Q: What chemical problem does this site pose for a nanobody?

A: The target, a winged helix-turn-helix domain-containing protein from Sutterella, presents hydrophobic helix surfaces beside a short strand and an N-terminal loop. A binder has to cover the greasy side chains while satisfying the polar backbone next to them. All structures and outcomes here are computed, and none is measured.

Q: These are the sequences, each numbered sequentially rather than by an antibody scheme.

Target: MVDSRPIHLTGTEFKVLATLMRHKDKVLSHEYLLRTVWGPEYVGETHYVRVVIARLRQKLKEVGFNAELIRAVSGIGYVMETAVAKGEPIS

Starting nanobody: QVQLVESGGGLVQAGGSLRLSCTASGYPISYLNLAWYRQAPGKERELVAAIDTDGDTDYADSVKGRFTISRDNTKNTVSLQMDSLKPEDTAVYYCNALLFSRRSFTIQRFWGQGTQVTVSS

In silico complex, binder last:
Amino acid sequence: MVDSRPIHLTGTEFKVLATLMRHKDKVLSHEYLLRTVWGPEYVGETHYVRVVIARLRQKLKEVGFNAELIRAVSGIGYVMETAVAKGEPIS
Amino acid sequence: QVQLVESGGGLVQAGGSLRLSCTASGYPISYLNLAWYRQAPGKERELVAAIDTDGDTDYADSVKGRFTISRDNTKNTVSLQMDSLKPEDTAVYYCNALLFSRRSFTIQRFWGQGTQVTVSS
């Protein structure tokens, strides 16, 4: 196997990912993510979270990470789940 | 630059045990998400076991209860204890590391060269 090339994240993308990983298996609300990553003036701007999550999922797939581990909880937010389902690779 | 070197593979009779080791250089494994993958001839590479930076582990259903992943941060190694081996476990086993670099905002994956495990019936 050949090592992957580095996949670059924006600072915002990295902060979202790091926040989710720090709180694995905990649903983080749109409000919490907005306040933590963008700042309190961004509360209510939930589309920023959705765009960043979509970009993260795509980039994680490029390194062979299971992007489905970042799961949307409809109307609430997102969770990074421990990768136990179906024996899929942990990236 | 992370480099991974596997050892411990070999030929073993069904029901036997092997312990694989993977030594990392160039980066402390305490900051890496580590895993073992395997690939049998004609099959896709599959996850066997993983251990994250917090020490949480995950296993493929086919190896649960038989295989144990662990790490030793002082020796910079990750190991796979494989018990109750079956012919179906025959494969090349690869060590894998995933680095999330806060300094450069990058994600990068590293692979070892692989070690052959052959389980005879």
């Amino acid at each position: 196997m050949v090592d992957s090339r580095p996949i670059h994240l924006t600072g915002t993308e990295f902060k979202v990912l790091a926040t989710l990983m720090r709180h694995k298996d905990k649903v983080l609300s749109h409000e919490y993510l907005l306040r933590t990553v963008w700042g309190p003036e961004y509360v209510g701007e939930t589309h920023y979270v959705r765009v960043v999550i979509a970009r993260l999922r795509q980039k994680l797939k490029e390194v062979g990470f299971n992007a489905e581990l970042i799961r949307a909880v409809s109307g609430i937010g997102y969770v990074m789940e421990t990768a136990v389902a179906k024996g899929e690779p942990i990236s | 630059q992370v480099q991974l070197v596997e050892s411990g593979g070999g030929l073993v009779q069904a029901g036997g045990s092997l312990r694989l080791s993977c030594t990392a250089s160039g980066y402390p494994i305490s900051y890496l998400n580590l895993a073992w993958y395997r690939q049998a001839p004609g099959k896709e590479r599959e996850l066997v076991a993983a251990i994250d930076t917090d020490g949480d582990t995950d296993y493929a259903d086919s190896v649960k209860g038989r295989f144990t992943i662990s790490r030793d941060n002082t020796k910079n190694t990750v190991s796979l204890q494989m018990d109750s081996l079956k012919p179906e476990d025959t494969a090349v086993y690869y060590c894998n590391a995933l680095l999330f670099s806060r300094r450069s905002f990058t994600i990068q994956r590293f692979w070892g060269q692989g070690t052959q495990v052959t389980v005879s019936s």

How do they meet?

A: Mostly through the binder's CDR3 loop. Its Phe105, Ile107 and Arg109 form backbone hydrogen bonds with target Leu9, Ile7 and Ser4, respectively, while its Leu98 and Phe100 cover hydrophobic residues. In CDR2, Asp52 and Asp56 form salt bridges with target Lys24.

Q: What happens when the binder's Phe100 goes to Tyr and Phe110 to Asn?

A: Predicted binding is greatly reduced, and the starting design stays. Phe100 lies against target Phe14, Leu17 and Met21, and Phe110 against target Asp3. The variant cannot be placed reliably. A hydroxyl may suit that greasy patch poorly, but either change could be responsible.

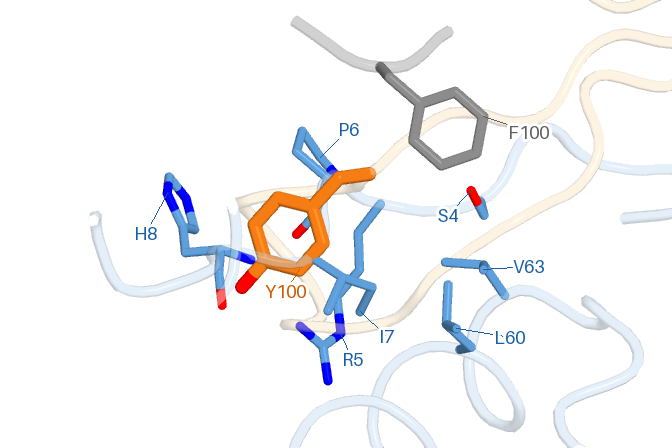
Phe100 to Tyr is laid onto the earlier pose, with target residues including Ile7, His8, Leu60 and Val63 in blue, the old side chain in gray and the new one in orange. Here and below, any dashes link polar atoms that lie close in one sampled model; the text counts only contacts that most of the models share.

Q: And Ile107 to Leu, in CDR3?

A: It is predicted to be beneficial, and becomes the best design so far. The backbone bond to target Ile7 and the contact with Val63 persist, while the side chain trades target Leu9 for Leu17. The pose shifts, bringing binder Phe100 against target Leu9 and binder Arg109 against target Val63 and Phe65. Leucine branches farther from the backbone, which may help it reach the helices.

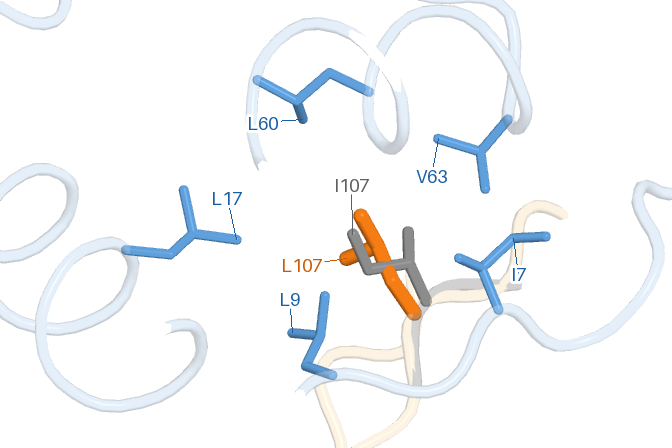
Ile107 to Leu is shown with target Ile7, Leu9, Leu17, Leu60 and Val63.

Q: What about Tyr59 to Arg in CDR2, with Arg109 to Pro in CDR3?

A: The pair is expected to hurt badly and is dropped, with no dependable pose emerging. Tyr59 only grazes target Val84, whereas Arg109 hydrogen-bonds to target Ser4 and the backbone of Gly64. Proline lacks a backbone NH and a long polar side chain, making it the likelier cause.

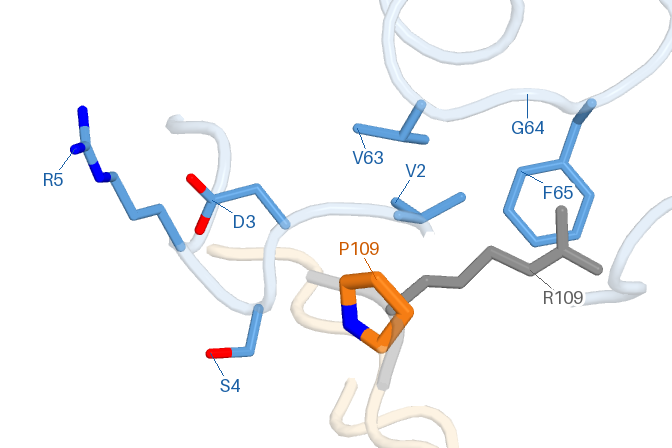
Arg109 to Pro appears beside target Ser4, Val63, Gly64 and Phe65.

Q: Suppose Ala50 goes to Trp in CDR2, and Gln108 to Met in CDR3.

A: That variant is far inferior by the score and is set aside. Ala50 has no stable target contact, while Gln108 bonds to the backbone of target Ser4 and lies along Arg5 and Pro6. Methionine lacks the amide and tryptophan adds bulk, but the placement is too uncertain to separate their effects.

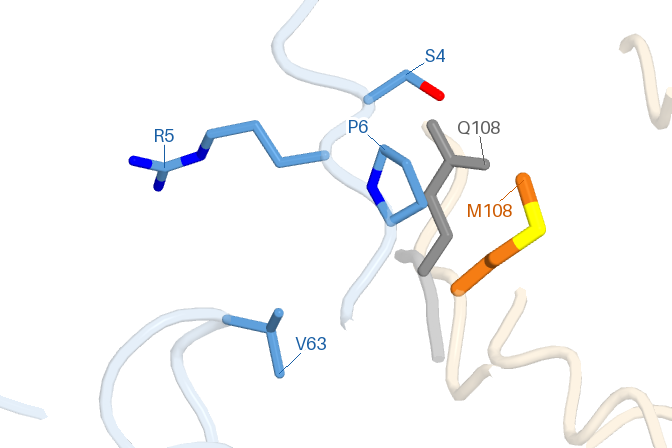
Gln108 to Met is drawn with target Ser4, Arg5 and Pro6.

Q: How do Phe100 to Leu and Phe105 to Trp fare?

A: This variant is predicted to bind more tightly, and both changes are carried forward. Leu100 keeps target Phe14, Leu17 and Ala18 but gives up Leu9 and Met21. Trp105 retains the backbone bond to target Leu9 and the contacts with Gly11 and Phe14, and adds Thr10. Binder Leu107 also reaches target Leu60. A smaller residue beside a broader ring may fit better, though neither change can be credited alone.

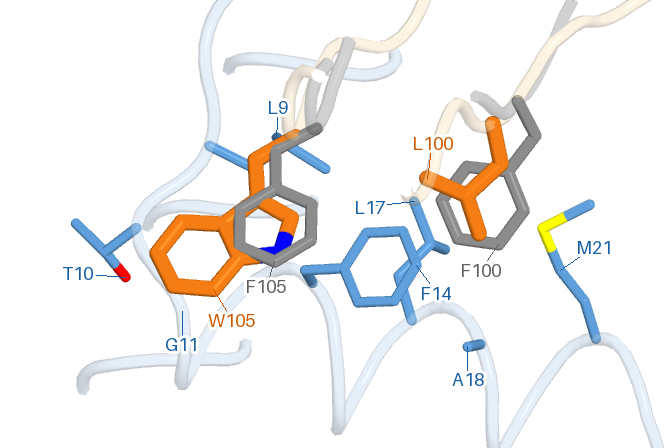
Phe105 to Trp and Phe100 to Leu are shown with target Leu9, Thr10, Gly11, Phe14, Leu17 and Ala18.

Q: What of Leu98 to Val with Gln108 to Thr?

A: They are predicted to be strongly deleterious and are not kept. Val98 still meets target Phe65. Thr108 touches target Ser4 and Pro6 but loses the hydrogen bond and the Arg5 contact. Binder Arg109 loses its backbone pairing with Ser4, and framework Arg45 and Tyr94 release target Met1, suggesting a looser hold on the target's N-terminus.

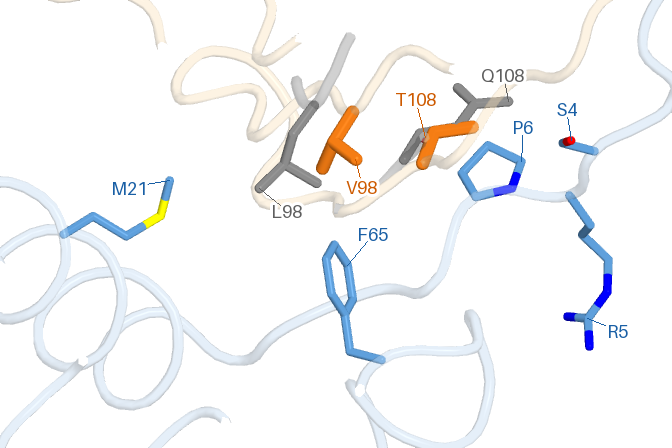
Gln108 to Thr and Leu98 to Val appear with target Ser4, Arg5, Pro6 and Phe65.

Q: Arg109 to Tyr, by itself?

A: Predicted binding falls sharply, so arginine stays. The variant has no credible pose. A rigid ring probably cannot copy the way arginine runs past target Val63 and Phe65 and bonds to the backbone of Gly64.

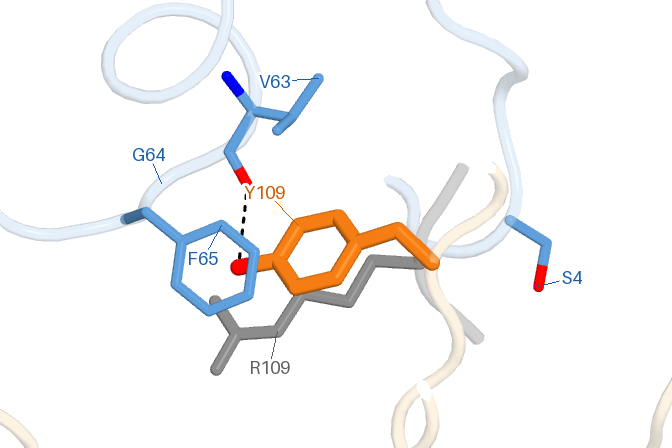
Arg109 to Tyr is drawn beside target Ser4, Val63, Gly64 and Phe65.

Q: What if Leu100 returns to Phe while Gln108 goes to Glu?

A: The variant is predicted to bind much more weakly and is discarded. Its position on the target is unresolved. Glutamate cannot donate glutamine's hydrogen bond to the backbone of target Ser4, and phenylalanine might now crowd the area around target Phe14.

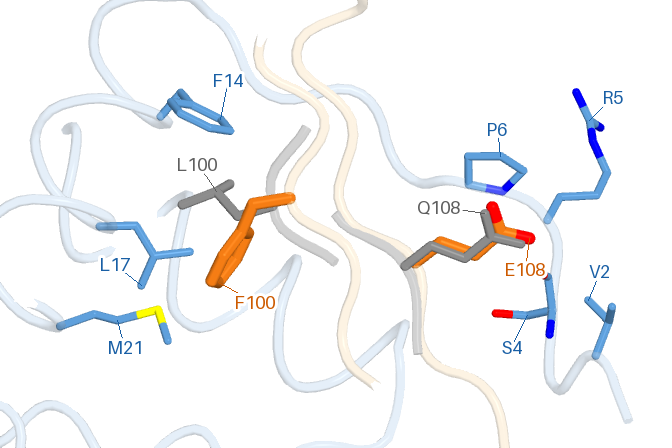
Leu100 to Phe and Gln108 to Glu are shown with target Ser4, Arg5, Pro6, Phe14 and Leu17.

Q: And Arg102 to Tyr with Trp105 to Ile, both in CDR3?

A: They are expected to hurt, so neither is adopted. Tyr102 touches target Phe14 as arginine does. Ile105 keeps the backbone bond and meets target Leu9 and Phe14, but leaves Thr10 and Gly11, which a flat ring may cover better. Elsewhere, binder Leu47 loses target Ala83, and binder Asp58 loses its hydrogen bond to target Thr82.

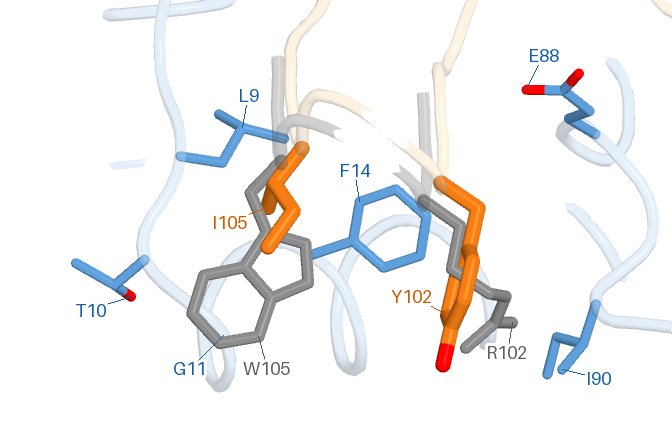
Trp105 to Ile and Arg102 to Tyr appear with target Leu9, Thr10, Gly11 and Phe14.

Q: What does Tyr59 to Met do?

A: Predicted binding is essentially unchanged, and tyrosine stays. Either side chain just brushes target Val84, so this position seems to contribute little.

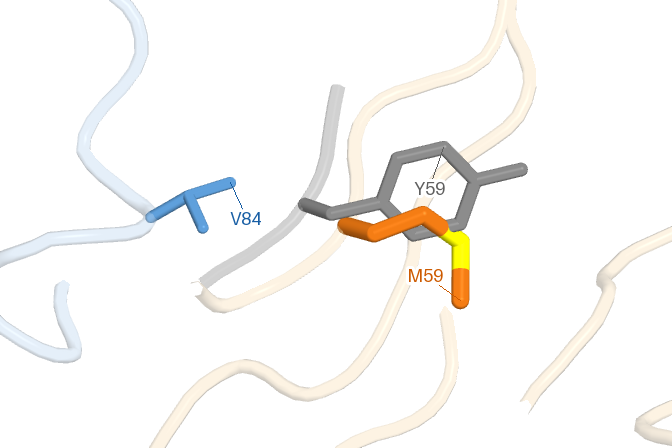
Tyr59 to Met is drawn beside target Val84.

Q: How about Leu98 to Glu with Leu100 to Phe?

A: The combination is far inferior by the score and goes no further. No trustworthy pose results. Leu98 rests against target Phe65, where burying a carboxylate would probably be costly, though the larger residue at binder position 100 may contribute too.

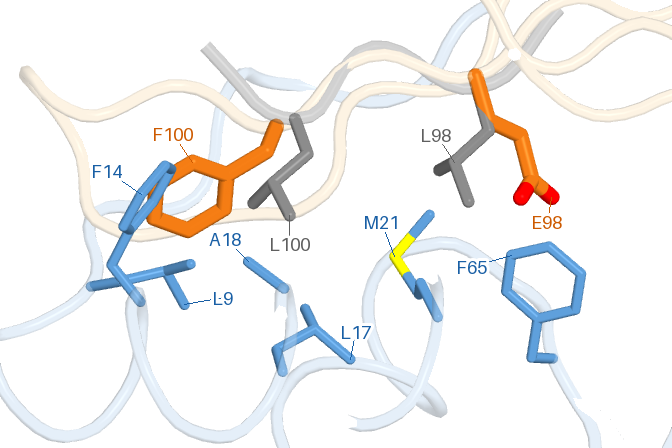
Leu100 to Phe and Leu98 to Glu are laid onto the earlier pose, with target Phe14, Leu17, Ala18 and Phe65.

Q: Gln108 to Asp together with Arg109 to Trp?

A: These are predicted to be highly deleterious and are left behind. The binding arrangement is uncertain. Aspartate lacks glutamine's donor for target Ser4, and tryptophan may be too bulky for arginine's place by target Val63 and Phe65.

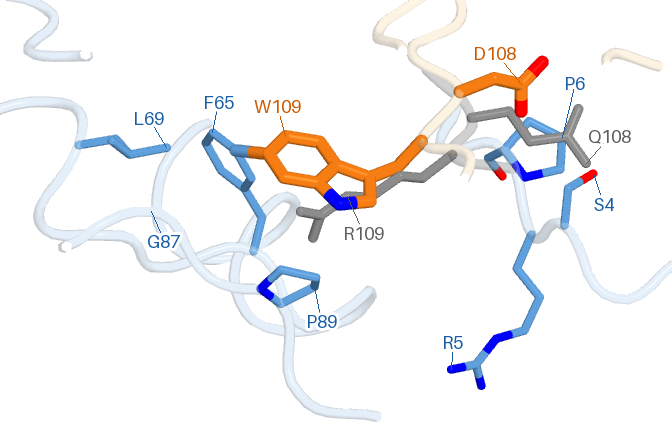
Arg109 to Trp and Gln108 to Asp are shown with target Ser4, Arg5, Pro6 and Phe65.

Q: And Gln108 to Trp alone?

A: Predicted binding is much reduced, so glutamine remains. The variant finds no reliable placement. This single change suggests that a large ring cannot replace the slim amide along target Ser4, Arg5 and Pro6.

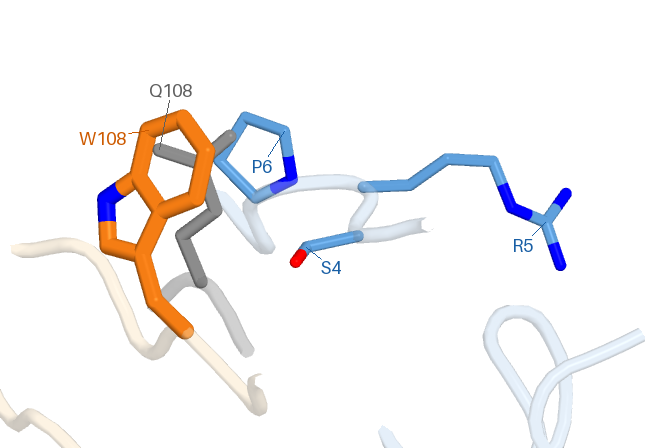
Gln108 to Trp appears beside target Ser4, Arg5 and Pro6.

Q: What about Leu100 to Phe with its neighbor Ser101 to Ile?

A: The pair is expected to hurt severely and is not retained. Ser101 only skims target Phe14, and the variant has no convincing pose. Each return to Phe100 fares badly, perhaps from crowding now that Trp105 is present, but each comes with another change, and earlier designs accommodate phenylalanine.

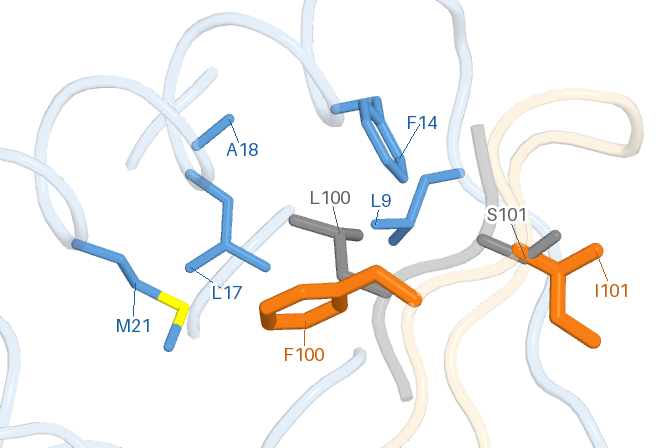
Leu100 to Phe and Ser101 to Ile are drawn with target Phe14, Leu17, Ala18 and Met21.

Q: What happens with Arg109 to Asn?

A: It is predicted to bind far more weakly, and arginine stays. Asn109 preserves the bonds to target Ser4 and the Phe65 contact. It bonds to the backbone of Val63 instead of Gly64 and no longer lies against Val63, while binder Leu100 gains target Met21. These modest differences hardly explain so large a drop; arginine's length or charge may matter.

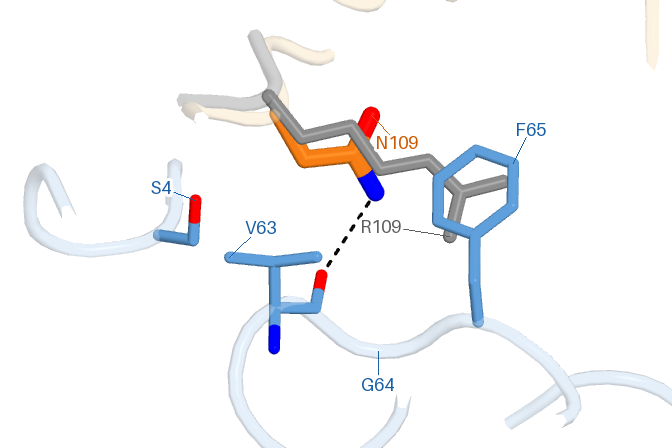
Arg109 to Asn is shown with target Ser4, Val63, Gly64 and Phe65.

Q: Ser104 to Thr and Thr106 to Val, in CDR3?

A: Predicted binding is improved, and this becomes the best design so far. Position 104 stays at the fringe of target His8. Val106 keeps target Pro6 and His8 but drops Ile7. Binder Trp105 and Leu107 both gain side-chain contact with target Leu9, although binder Asp58 loses its bond to target Thr82. Both new residues favor extended backbones and may settle the loop against the strand, but their shares are unknown.

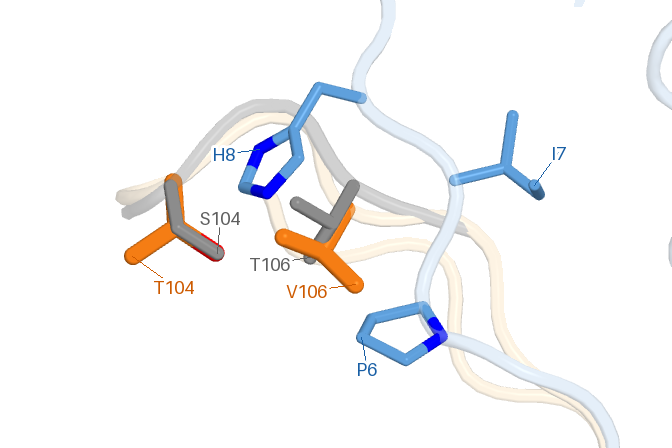
Thr106 to Val and Ser104 to Thr appear with target Pro6, Ile7 and His8.

Q: How do Trp105 to Gly and Leu107 to Ile fare?

A: They are predicted to be very deleterious and are dropped. Both backbone bonds survive, but Gly105 loses the ring's contacts with target Leu9, Thr10, Gly11 and Phe14. Ile107 gains target Ile7 while leaving Leu17 and Leu60, and binder Leu100 loses target Ala18. Backbone pairing alone appears insufficient.

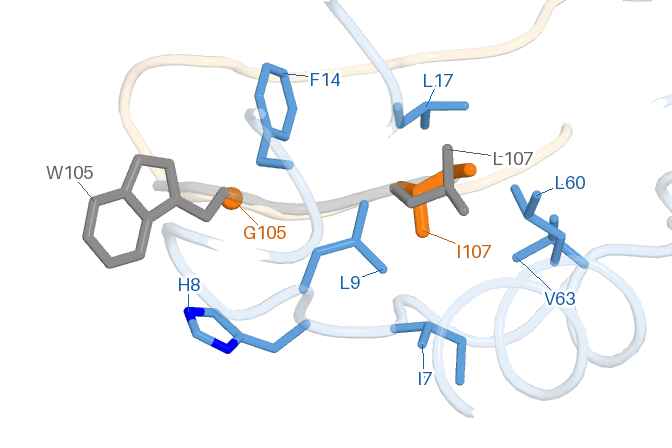
Leu107 to Ile and Trp105 to Gly are drawn with target Ile7, Leu9, Phe14, Leu17 and Leu60.

Q: And Leu107 to Ile with Gln108 to Arg?

A: That variant is far inferior by the score and is not kept. Arg108 reproduces glutamine's contacts, though it puts a positive charge near target Arg5. Ile107 again exchanges target Leu17 and Leu60 for Ile7, and binder Leu100 again loses target Ala18. Shallower packing fits the earlier preference for leucine, but arginine may share the blame.

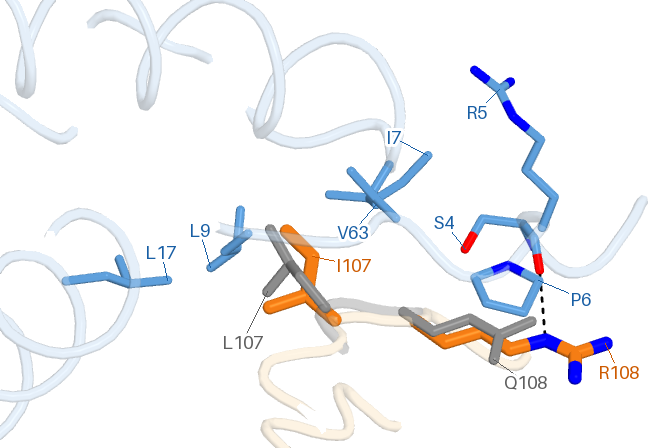
Leu107 to Ile and Gln108 to Arg are shown with target Ser4, Arg5, Ile7, Leu9 and Leu17.

Q: Which design is best overall?

A: The one carrying Phe100 to Leu, Ser104 to Thr, Phe105 to Trp, Thr106 to Val and Ile107 to Leu. It is far superior to the start by the score, and its interface is predicted with confidence.

Final nanobody: QVQLVESGGGLVQAGGSLRLSCTASGYPISYLNLAWYRQAPGKERELVAAIDTDGDTDYADSVKGRFTISRDNTKNTVSLQMDSLKPEDTAVYYCNALLLSRRTWVLQRFWGQGTQVTVSS

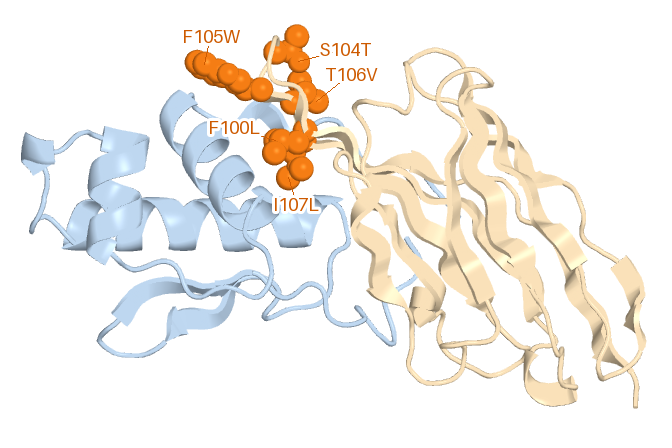
The whole final complex is shown with the target in pale blue, the binder in pale orange and the side chains that differ from the start as orange spheres.

Q: What does this target want from a binder?

A: The predictions favor an extended CDR3 whose backbone pairs with target Ser4, Ile7 and Leu9, supported by well-fitted hydrophobic side chains. Leucine at binder position 107 reaches target Leu17 and Leu60. With less certain individual credit, they favor a broad aromatic at 105 over target Gly11 and Phe14, leucines at 98 and 100, and threonine and valine at 104 and 106.

They also favor keeping binder Gln108 for the backbone of target Ser4, and the long, charged Arg109, which in the final model reaches target Gly64 and forms a salt bridge with Glu88. Binder Asp52 pairs with target Lys24, and the framework holds target Met1. The predictions argue against large rings at 108 or 109, asparagine at 109 and isoleucine at 107, and, more tentatively, against shrinking 105 or adding polar groups at 98 or 100.